The binder, a nanobody, covers a mostly helical face of an AraC family transcriptional regulator from Escherichia coli, where greasy side chains lie among charged ones. All structures and binding outcomes here come from a computer model, and none is measured.

Target: MLQRMTINAILKYIEDNIESVRVDINKLVRYSGYSRRYLQLLFKKHMGKTLGEYIQLRRVTRAAVLLRLTKLSINSVSERLLYDSQQTFTREFKKHTGYTPLQYRKMVYGFFSKNNRL

Starting nanobody: QVQLQESGGGLVQAGGSLRLSCAASGRTFKDAYIGWFRQAPGKEREFVATVNGRSGWKVYADFVKGRFTLSRDNAKNMVYLQMNSLKPEDTAVYYCGAFEDRLIFGVIYEKVYWGQGTQVTVSS

Modelled complex:
Amino acid sequence: MLQRMTINAILKYIEDNIESVRVDINKLVRYSGYSRRYLQLLFKKHMGKTLGEYIQLRRVTRAAVLLRLTKLSINSVSERLLYDSQQTFTREFKKHTGYTPLQYRKMVYGFFSKNNRL
Amino acid sequence: QVQLQESGGGLVQAGGSLRLSCAASGRTFKDAYIGWFRQAPGKEREFVATVNGRSGWKVYADFVKGRFTLSRDNAKNMVYLQMNSLKPEDTAVYYCGAFEDRLIFGVIYEKVYWGQGTQVTVSS
Repeated sequence: MLQRMTINAILKYIEDNIESVRVDINKLVRYSGYSRRYLQLLFKKHMGKTLGEYIQLRRVTRAAVLLRLTKLSINSVSERLLYDSQQTFTREFKKHTGYTPLQYRKMVYGFFSKNNRL
Repeated sequence: QVQLQESGGGLVQAGGSLRLSCAASGRTFKDAYIGWFRQAPGKEREFVATVNGRSGWKVYADFVKGRFTLSRDNAKNMVYLQMNSLKPEDTAVYYCGAFEDRLIFGVIYEKVYWGQGTQVTVSS
């Protein structure tokens, strides 16, 4: 490999694909210009998490925005973020946030906060 | 220093059209959802439409039903809401909002920015 992706380019690739297709670590490895092992080490060094864990957390954080911002059904949010099922989505969302998607949506604090001065 | 500024509101007769604009300043919200909410007197603020700047994916509330079209110009950091076939029940203050998600030390953090609102009044 004569050219390698920067960490920022890897992050951009993930962001470009997180809502549109399932991010495939094998394809990212091939695209990155690194071996799989080196990519995981590099990513963990710079981001503090494995590549897979980072991708899952980004899906969950994006789901949280959609749950609070829109009136999309829980199933529709799950499908938008390419979870295999609503049950899988609920489990993963609760695992990472401590709340089910429905509980999270009902929370008052957040989207209607007056903290928009930043 | 982040600011959102709405414009394009006004008085229009039922069946008419308006185009709302939202200008973002202070930074680019390319990775965020930017969209429109509205609030009629005595009612809660409700979702109208949103678009993700990176993916271009759009979501409309059910009541929109093809009457409103959302578009975004990332180069100008602008979001537009073209509102056609307006009805008296569309009368409200329309707010532009920008919605970011962040992950900090394993905790989901959401940041929301609101504009000041623009009045839309639809007369029968």

Residues are numbered sequentially along each chain, without an antibody numbering scheme. Each round mutates the reference, meaning the best design so far.

## Round 1: Asp101

Q: In the binder's CDR3 loop, Asp101 forms salt bridges with the target's Arg58 and Arg62, hydrogen-bonds to Thr61 and touches Val65. True or false: Asp101 to Arg makes a weaker binder.

A: True, binding is predicted to weaken. The model finds no convincing pose, plausibly because a positive charge now faces two arginines.

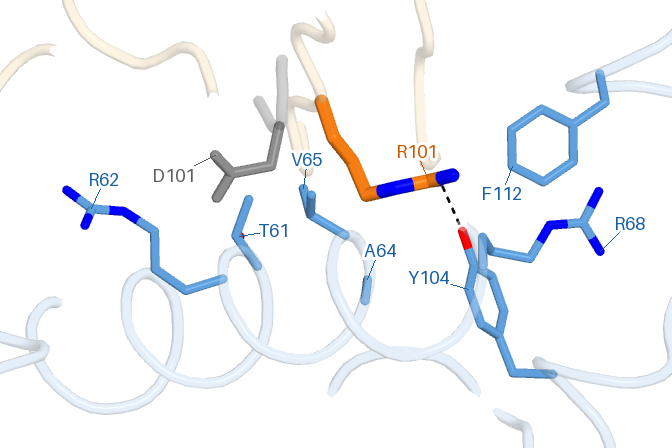
Asp101 to Arg near the target's Thr61, Arg62 and Val65, with the old side chain gray, the new one orange and target residues blue. In every panel, a dashed line is a polar contact in that particular model; some don't hold up in repeat predictions, and the text doesn't count them.

## Round 2: Arg54, Val59 and Tyr113

Q: In CDR2, Arg54 pairs with the target's Asp16, close to Glu15 and Lys12, while Val59 rests on the target's Leu72. CDR3's Tyr113 has no steady contact. Would Arg54 to Phe, Val59 to Pro and Tyr113 to Asn compromise the binder's hold?

A: Yes, the predicted hold loosens, and the placement becomes uncertain. Proline may distort the backbone, but the three effects cannot be separated.

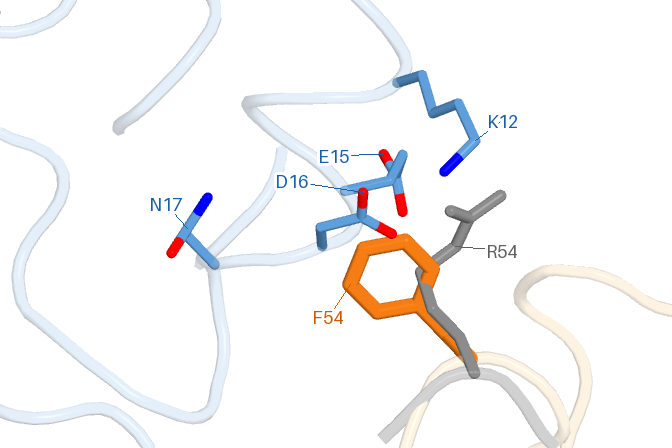
Arg54 to Phe, laid onto the earlier pose, near the target's Lys12, Glu15 and Asp16.

## Round 3: Thr50, Asn52 and Ser55

Q: In CDR2, Thr50 touches the target's Leu69, Asn52 hydrogen-bonds to its Glu19, and Ser55 grazes its Glu19 and Arg80. What do Thr50 to Arg, Asn52 to Gln and Ser55 to Ala do to binding?

A: They impair predicted binding, leaving no reliable pose. A long, charged arginine may fit poorly against leucine, though the other mutations could contribute.

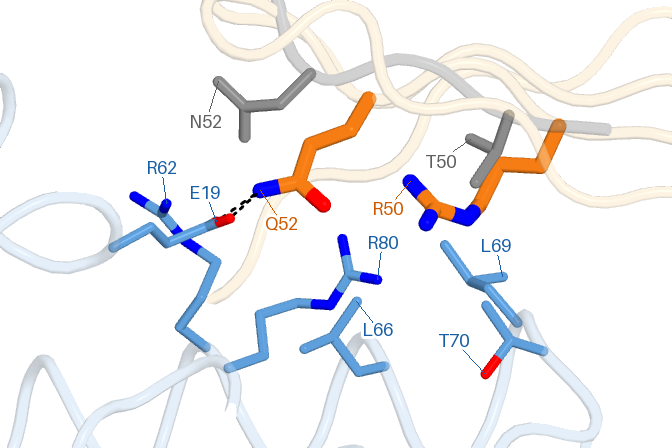
Thr50 to Arg and Asn52 to Gln near the target's Glu19, Leu69 and Thr70.

## Round 4: Tyr33, Val59 and Arg102

Q: CDR1's Tyr33 hydrogen-bonds to the target's Glu19 and lies against Arg62, Val65, Leu66 and Leu69. The binder's Val59 meets the target's Leu72, and its Arg102 just brushes the target's Thr61. How do Tyr33 to Ile, Val59 to Thr and Arg102 to Asn affect the favourability of binding?

A: Computed favourability goes down, and no clear arrangement emerges. Losing tyrosine's broad ring and hydroxyl is a reasonable suspect, but that change is not isolated.

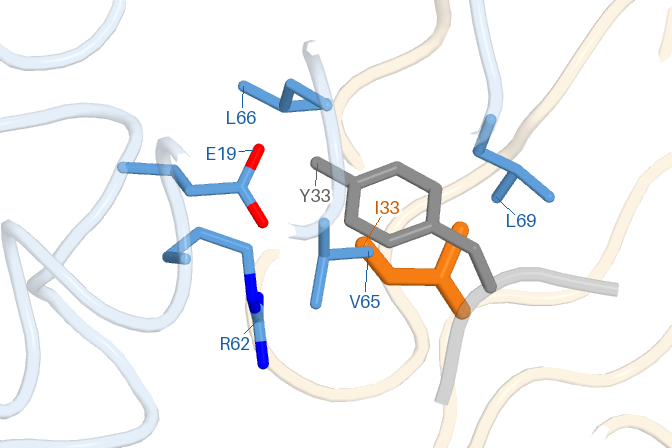
Tyr33 to Ile near the target's Glu19, Val65 and Leu69.

## Round 5: Trp57

Q: CDR2's Trp57 lies against the target's Leu66, Leu72 and Arg80. Does Trp57 to Glu compromise binding relative to the reference?

A: Yes, the prediction is worse, with no trustworthy pose. Glutamate could in principle pair with Arg80, but it probably cannot replace a large ring covering two leucines.

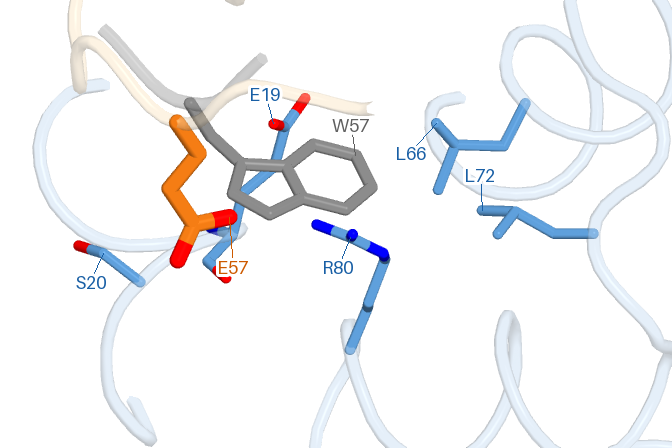
Trp57 to Glu near the target's Leu66, Leu72 and Arg80.

## Round 6: Thr50

Q: The binder's Thr50 sits against the target's Leu69. True or false: Thr50 to Ser weakens binding.

A: True, the model expects weaker binding and cannot settle on a pose. Serine lacks only a methyl group, which may help fill the space beside Leu69 or steady the loop.

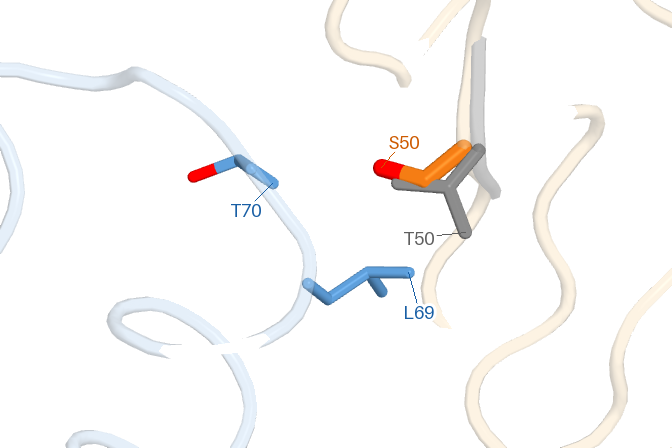
Thr50 to Ser, laid onto the earlier pose, near the target's Leu69 and Thr70.

## Round 7: Phe99

Q: CDR3's Phe99 contacts the target's Leu69 and Phe111. Would Phe99 to Leu compromise the hold?

A: Yes, the modelled hold slackens and the docking is unresolved. Leucine is still hydrophobic, so the size and flatness of the ring probably matter. The starting design remains the reference.

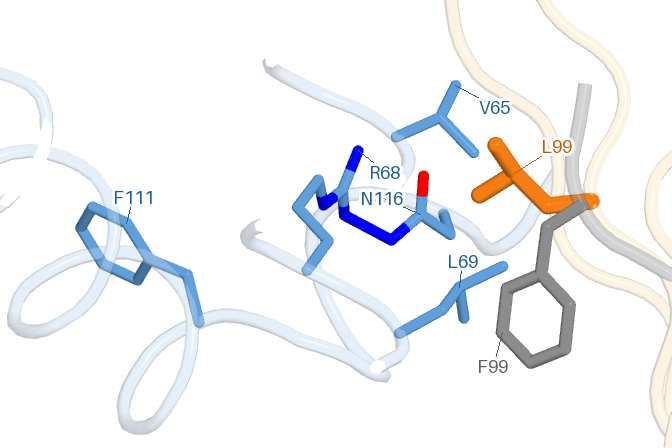
Phe99 to Leu near the target's Val65, Leu69 and Phe111.

## Round 8: Asp101

Q: The binder's Asp101 pairs with the target's Arg58 and Arg62 and contacts Thr61 and Val65. What does Asp101 to Leu do to binding?

A: It greatly enhances predicted binding, and this design becomes the reference. Leu101 nestles against the target's Thr61, Ala64 and Val65. The pose shifts: the binder's Asp31 takes over both salt bridges, its Ser55 hydrogen-bonds to the target's Glu19, and its Ile108 leaves the target's Thr61.

This patch likely prefers a nonpolar side chain to either charge. Burying aspartate means stripping away its water, a cost leucine largely avoids.

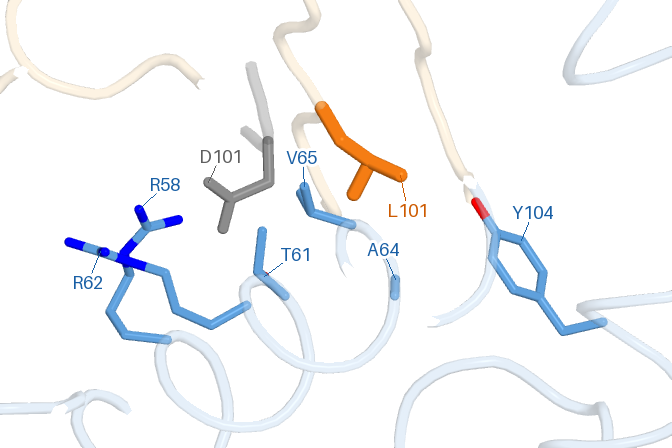
Asp101 to Leu near the target's Thr61, Ala64 and Val65.

## Round 9: Leu103

Q: In the new reference, CDR3's Leu103 touches the target's Leu57 and His96. How does Leu103 to Ile affect the favourability of binding?

A: It is essentially unaffected in the prediction, so the reference stands. Ile103 keeps the target's Leu57 and trades His96 for Val60 and Thr61, apparently an even exchange between similar side chains.

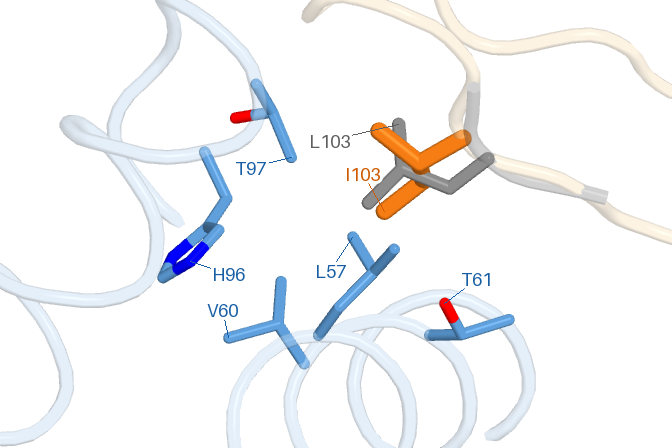
Leu103 to Ile near the target's Leu57, Val60, Thr61 and His96.

## Round 10: Leu103, Lys111 and Val112

Q: In CDR3, Leu103 meets the target's Leu57 and His96, Lys111 grazes its Asn116, and Val112 grazes its Asn116 and Arg117. Do Leu103 to Ile, Lys111 to Tyr and Val112 to Phe compromise binding?

A: No, predicted binding roughly matches the reference, which stays. Ile103 touches the target's Leu57 and Thr61, the binder's new Phe112 reaches the target's Leu69 and Tyr109, and Tyr111 finds no steady partner. In a shifted pose, the binder's Trp57 gains a hydrogen bond to the target's Glu19 while Asp31 loses its salt bridges. Gains and losses may cancel.

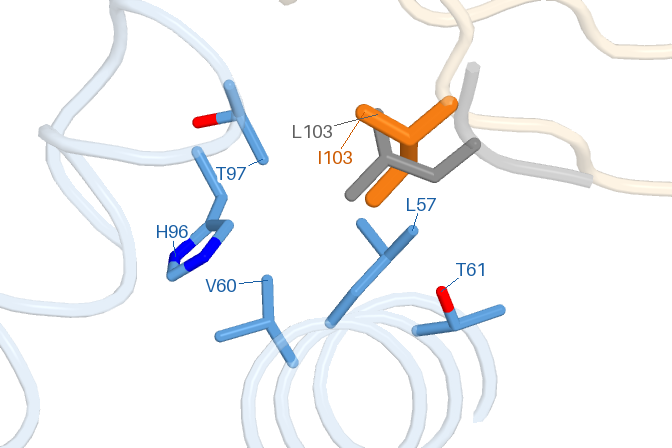
Leu103 to Ile near the target's Leu57, Val60 and Thr61.

## Round 11: Tyr33, Leu101 and Leu103

Q: The binder's Tyr33 contacts the target's Glu19, Val65 and Leu69. Its Leu101 covers the target's Thr61, Ala64 and Val65, and its Leu103 the target's Leu57 and His96. True or false: Tyr33 to His, Leu101 to Val and Leu103 to Gln weaken binding.

A: True, predicted binding is far weaker, with no dependable pose. Each side chain becomes smaller or more polar, so hydrophobic packing probably suffers, though no single mutation can be blamed.

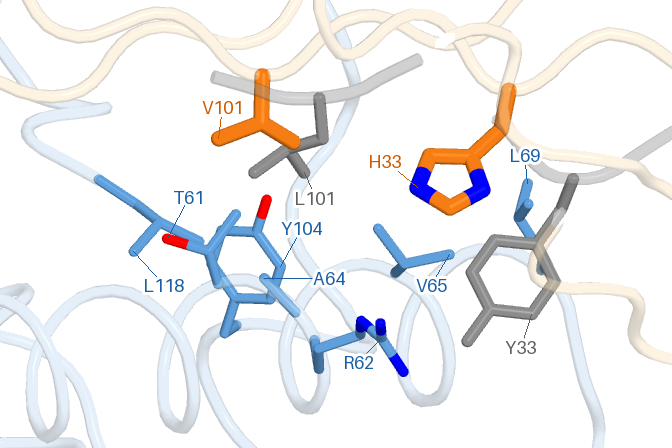
Tyr33 to His and Leu101 to Val near the target's Thr61, Ala64, Val65 and Leu69.

## Round 12: Arg54, Ser55 and Phe99

Q: The binder's Arg54 pairs with the target's Asp16, its Ser55 hydrogen-bonds to the target's Glu19, and its Phe99 rests on the target's Val65, Arg68 and Leu69. Would Arg54 to Ser, Ser55 to Trp and Phe99 to Glu compromise the hold?

A: Yes, the computed hold is much looser and the placement unclear. Losing the Phe99 ring is a plausible cause, given round 7, but tryptophan may also crowd position 55.

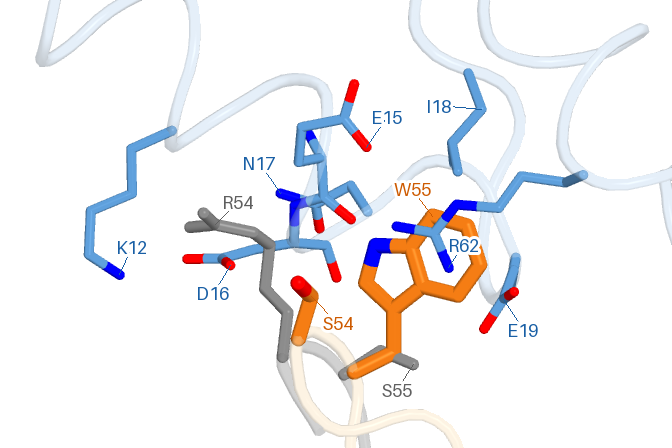
Ser55 to Trp and Arg54 to Ser, laid onto the earlier pose, near the target's Glu15, Asp16 and Glu19.

## Round 13: Glu110

Q: CDR3's Glu110 forms a salt bridge with the target's Arg68 and a hydrogen bond with its Tyr104. What does Glu110 to Pro do to binding?

A: It severely impairs predicted binding, and no credible pose appears. Proline can make neither interaction and restricts the backbone, and either effect could matter in this version of the loop.

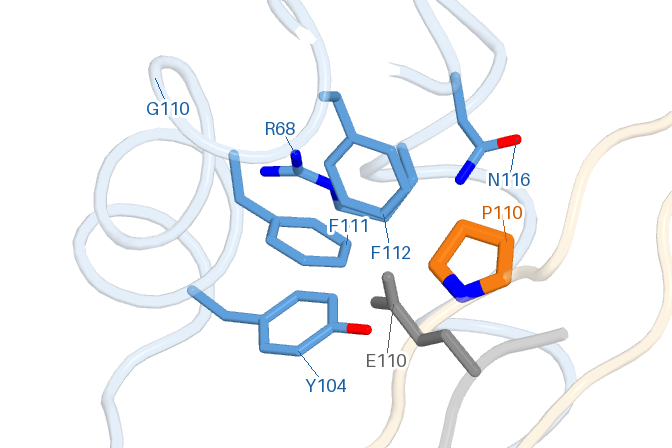
Glu110 to Pro near the target's Arg68, Tyr104 and Phe111.

## Round 14: Leu103, Glu110 and Lys111

Q: The binder's Leu103 touches the target's Leu57 and His96, its Glu110 engages the target's Arg68 and Tyr104, and its Lys111 brushes the target's Asn116. How do Leu103 to Ile, Glu110 to Pro and Lys111 to Pro affect the favourability of binding?

A: Predicted favourability barely moves, and the reference is kept. In a shifted pose, Pro110 lies against the target's Val65 and Phe111, Ile103 meets its Arg58, and Pro111 has no steady contact. Glu110's polar bonds therefore seem dispensable in some settings. The accompanying mutations may reshape the loop so that proline fits.

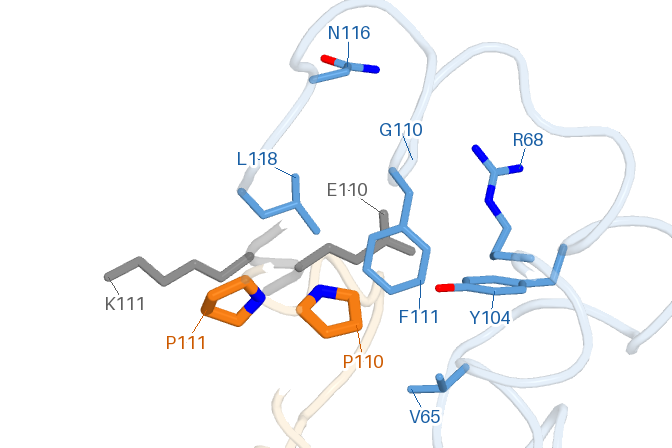
Glu110 to Pro and Lys111 to Pro near the target's Val65, Arg68 and Phe111.

## Round 15: Gly53, Arg54 and Lys111

Q: The binder's Gly53 has no steady contact, its Arg54 pairs with the target's Asp16 near Glu15 and the like-charged Lys12, and its Lys111 grazes the target's Asn116. Do Gly53 to Trp, Arg54 to Asp and Lys111 to Tyr compromise binding?

A: No, they bring a large predicted improvement, and this becomes the reference. None of the new side chains steadily touches the target, so their contacts do not explain the gain.

The pose shifts, however. The binder's Trp57 now leans on the target's Arg62 and hydrogen-bonds to Glu19, a bond that the binder's Tyr33 gives up. Ser55 meets the target's Glu15, and Asp31 loses its salt bridge to the target's Arg62. A reshaped CDR2 may be responsible, but no one mutation can take the credit.

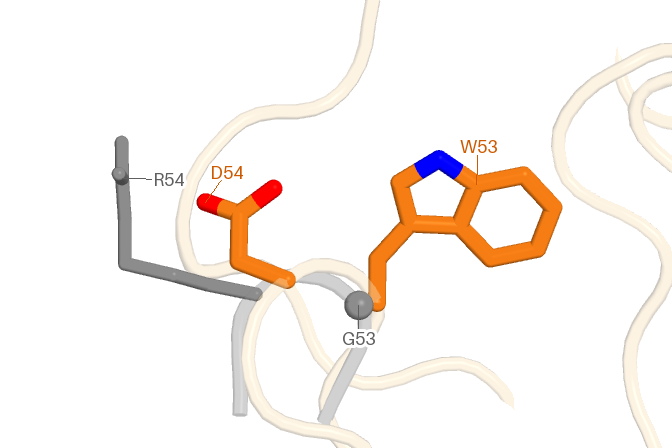
Arg54 to Asp and Gly53 to Trp, with the old binder laid onto the new pose and no target residue close enough to draw.

## What this target wants

The best design comes from round 15 and carries Gly53 to Trp, Arg54 to Asp, Asp101 to Leu and Lys111 to Tyr. It is predicted to bind far better than the start, with a confidently modelled interface.

Final nanobody: QVQLQESGGGLVQAGGSLRLSCAASGRTFKDAYIGWFRQAPGKEREFVATVNWDSGWKVYADFVKGRFTLSRDNAKNMVYLQMNSLKPEDTAVYYCGAFELRLIFGVIYEYVYWGQGTQVTVSS

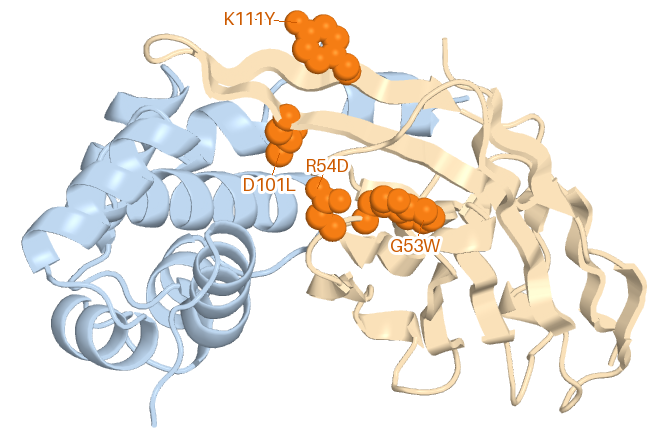
The whole final complex, with the target pale blue, the binder pale orange and the side chains that differ from the start as orange spheres.

The predictions favor hydrophobic coverage of the target's Thr61, Val65, Leu66, Leu69, Phe111 and Phe112. On the binder, that means large rings at Trp57 and Phe99 and a leucine at 101. Either leucine or isoleucine serves at 103, beside the target's Leu57. The binder's Tyr33, Phe37 and Phe47 add aromatic packing in the final model, though none is tested alone.

Polar contacts complete the interface. The binder's Asp31 pairs with the target's Arg58, its Trp57 bonds to the target's Glu19, and its Glu110 engages the target's Arg68 and Tyr104. The backbone of the binder's Gly106 and Ile108 hydrogen-bonds to that of the target's Gly98 and Thr97.

The predictions argue against aspartate or arginine at binder position 101, replacing the rings at 57 or 99, trimming Thr50, and introducing proline at 110 on its own. They do not favor keeping every salt bridge: both large gains remove a charged side chain that made one, and both come with a shift in pose.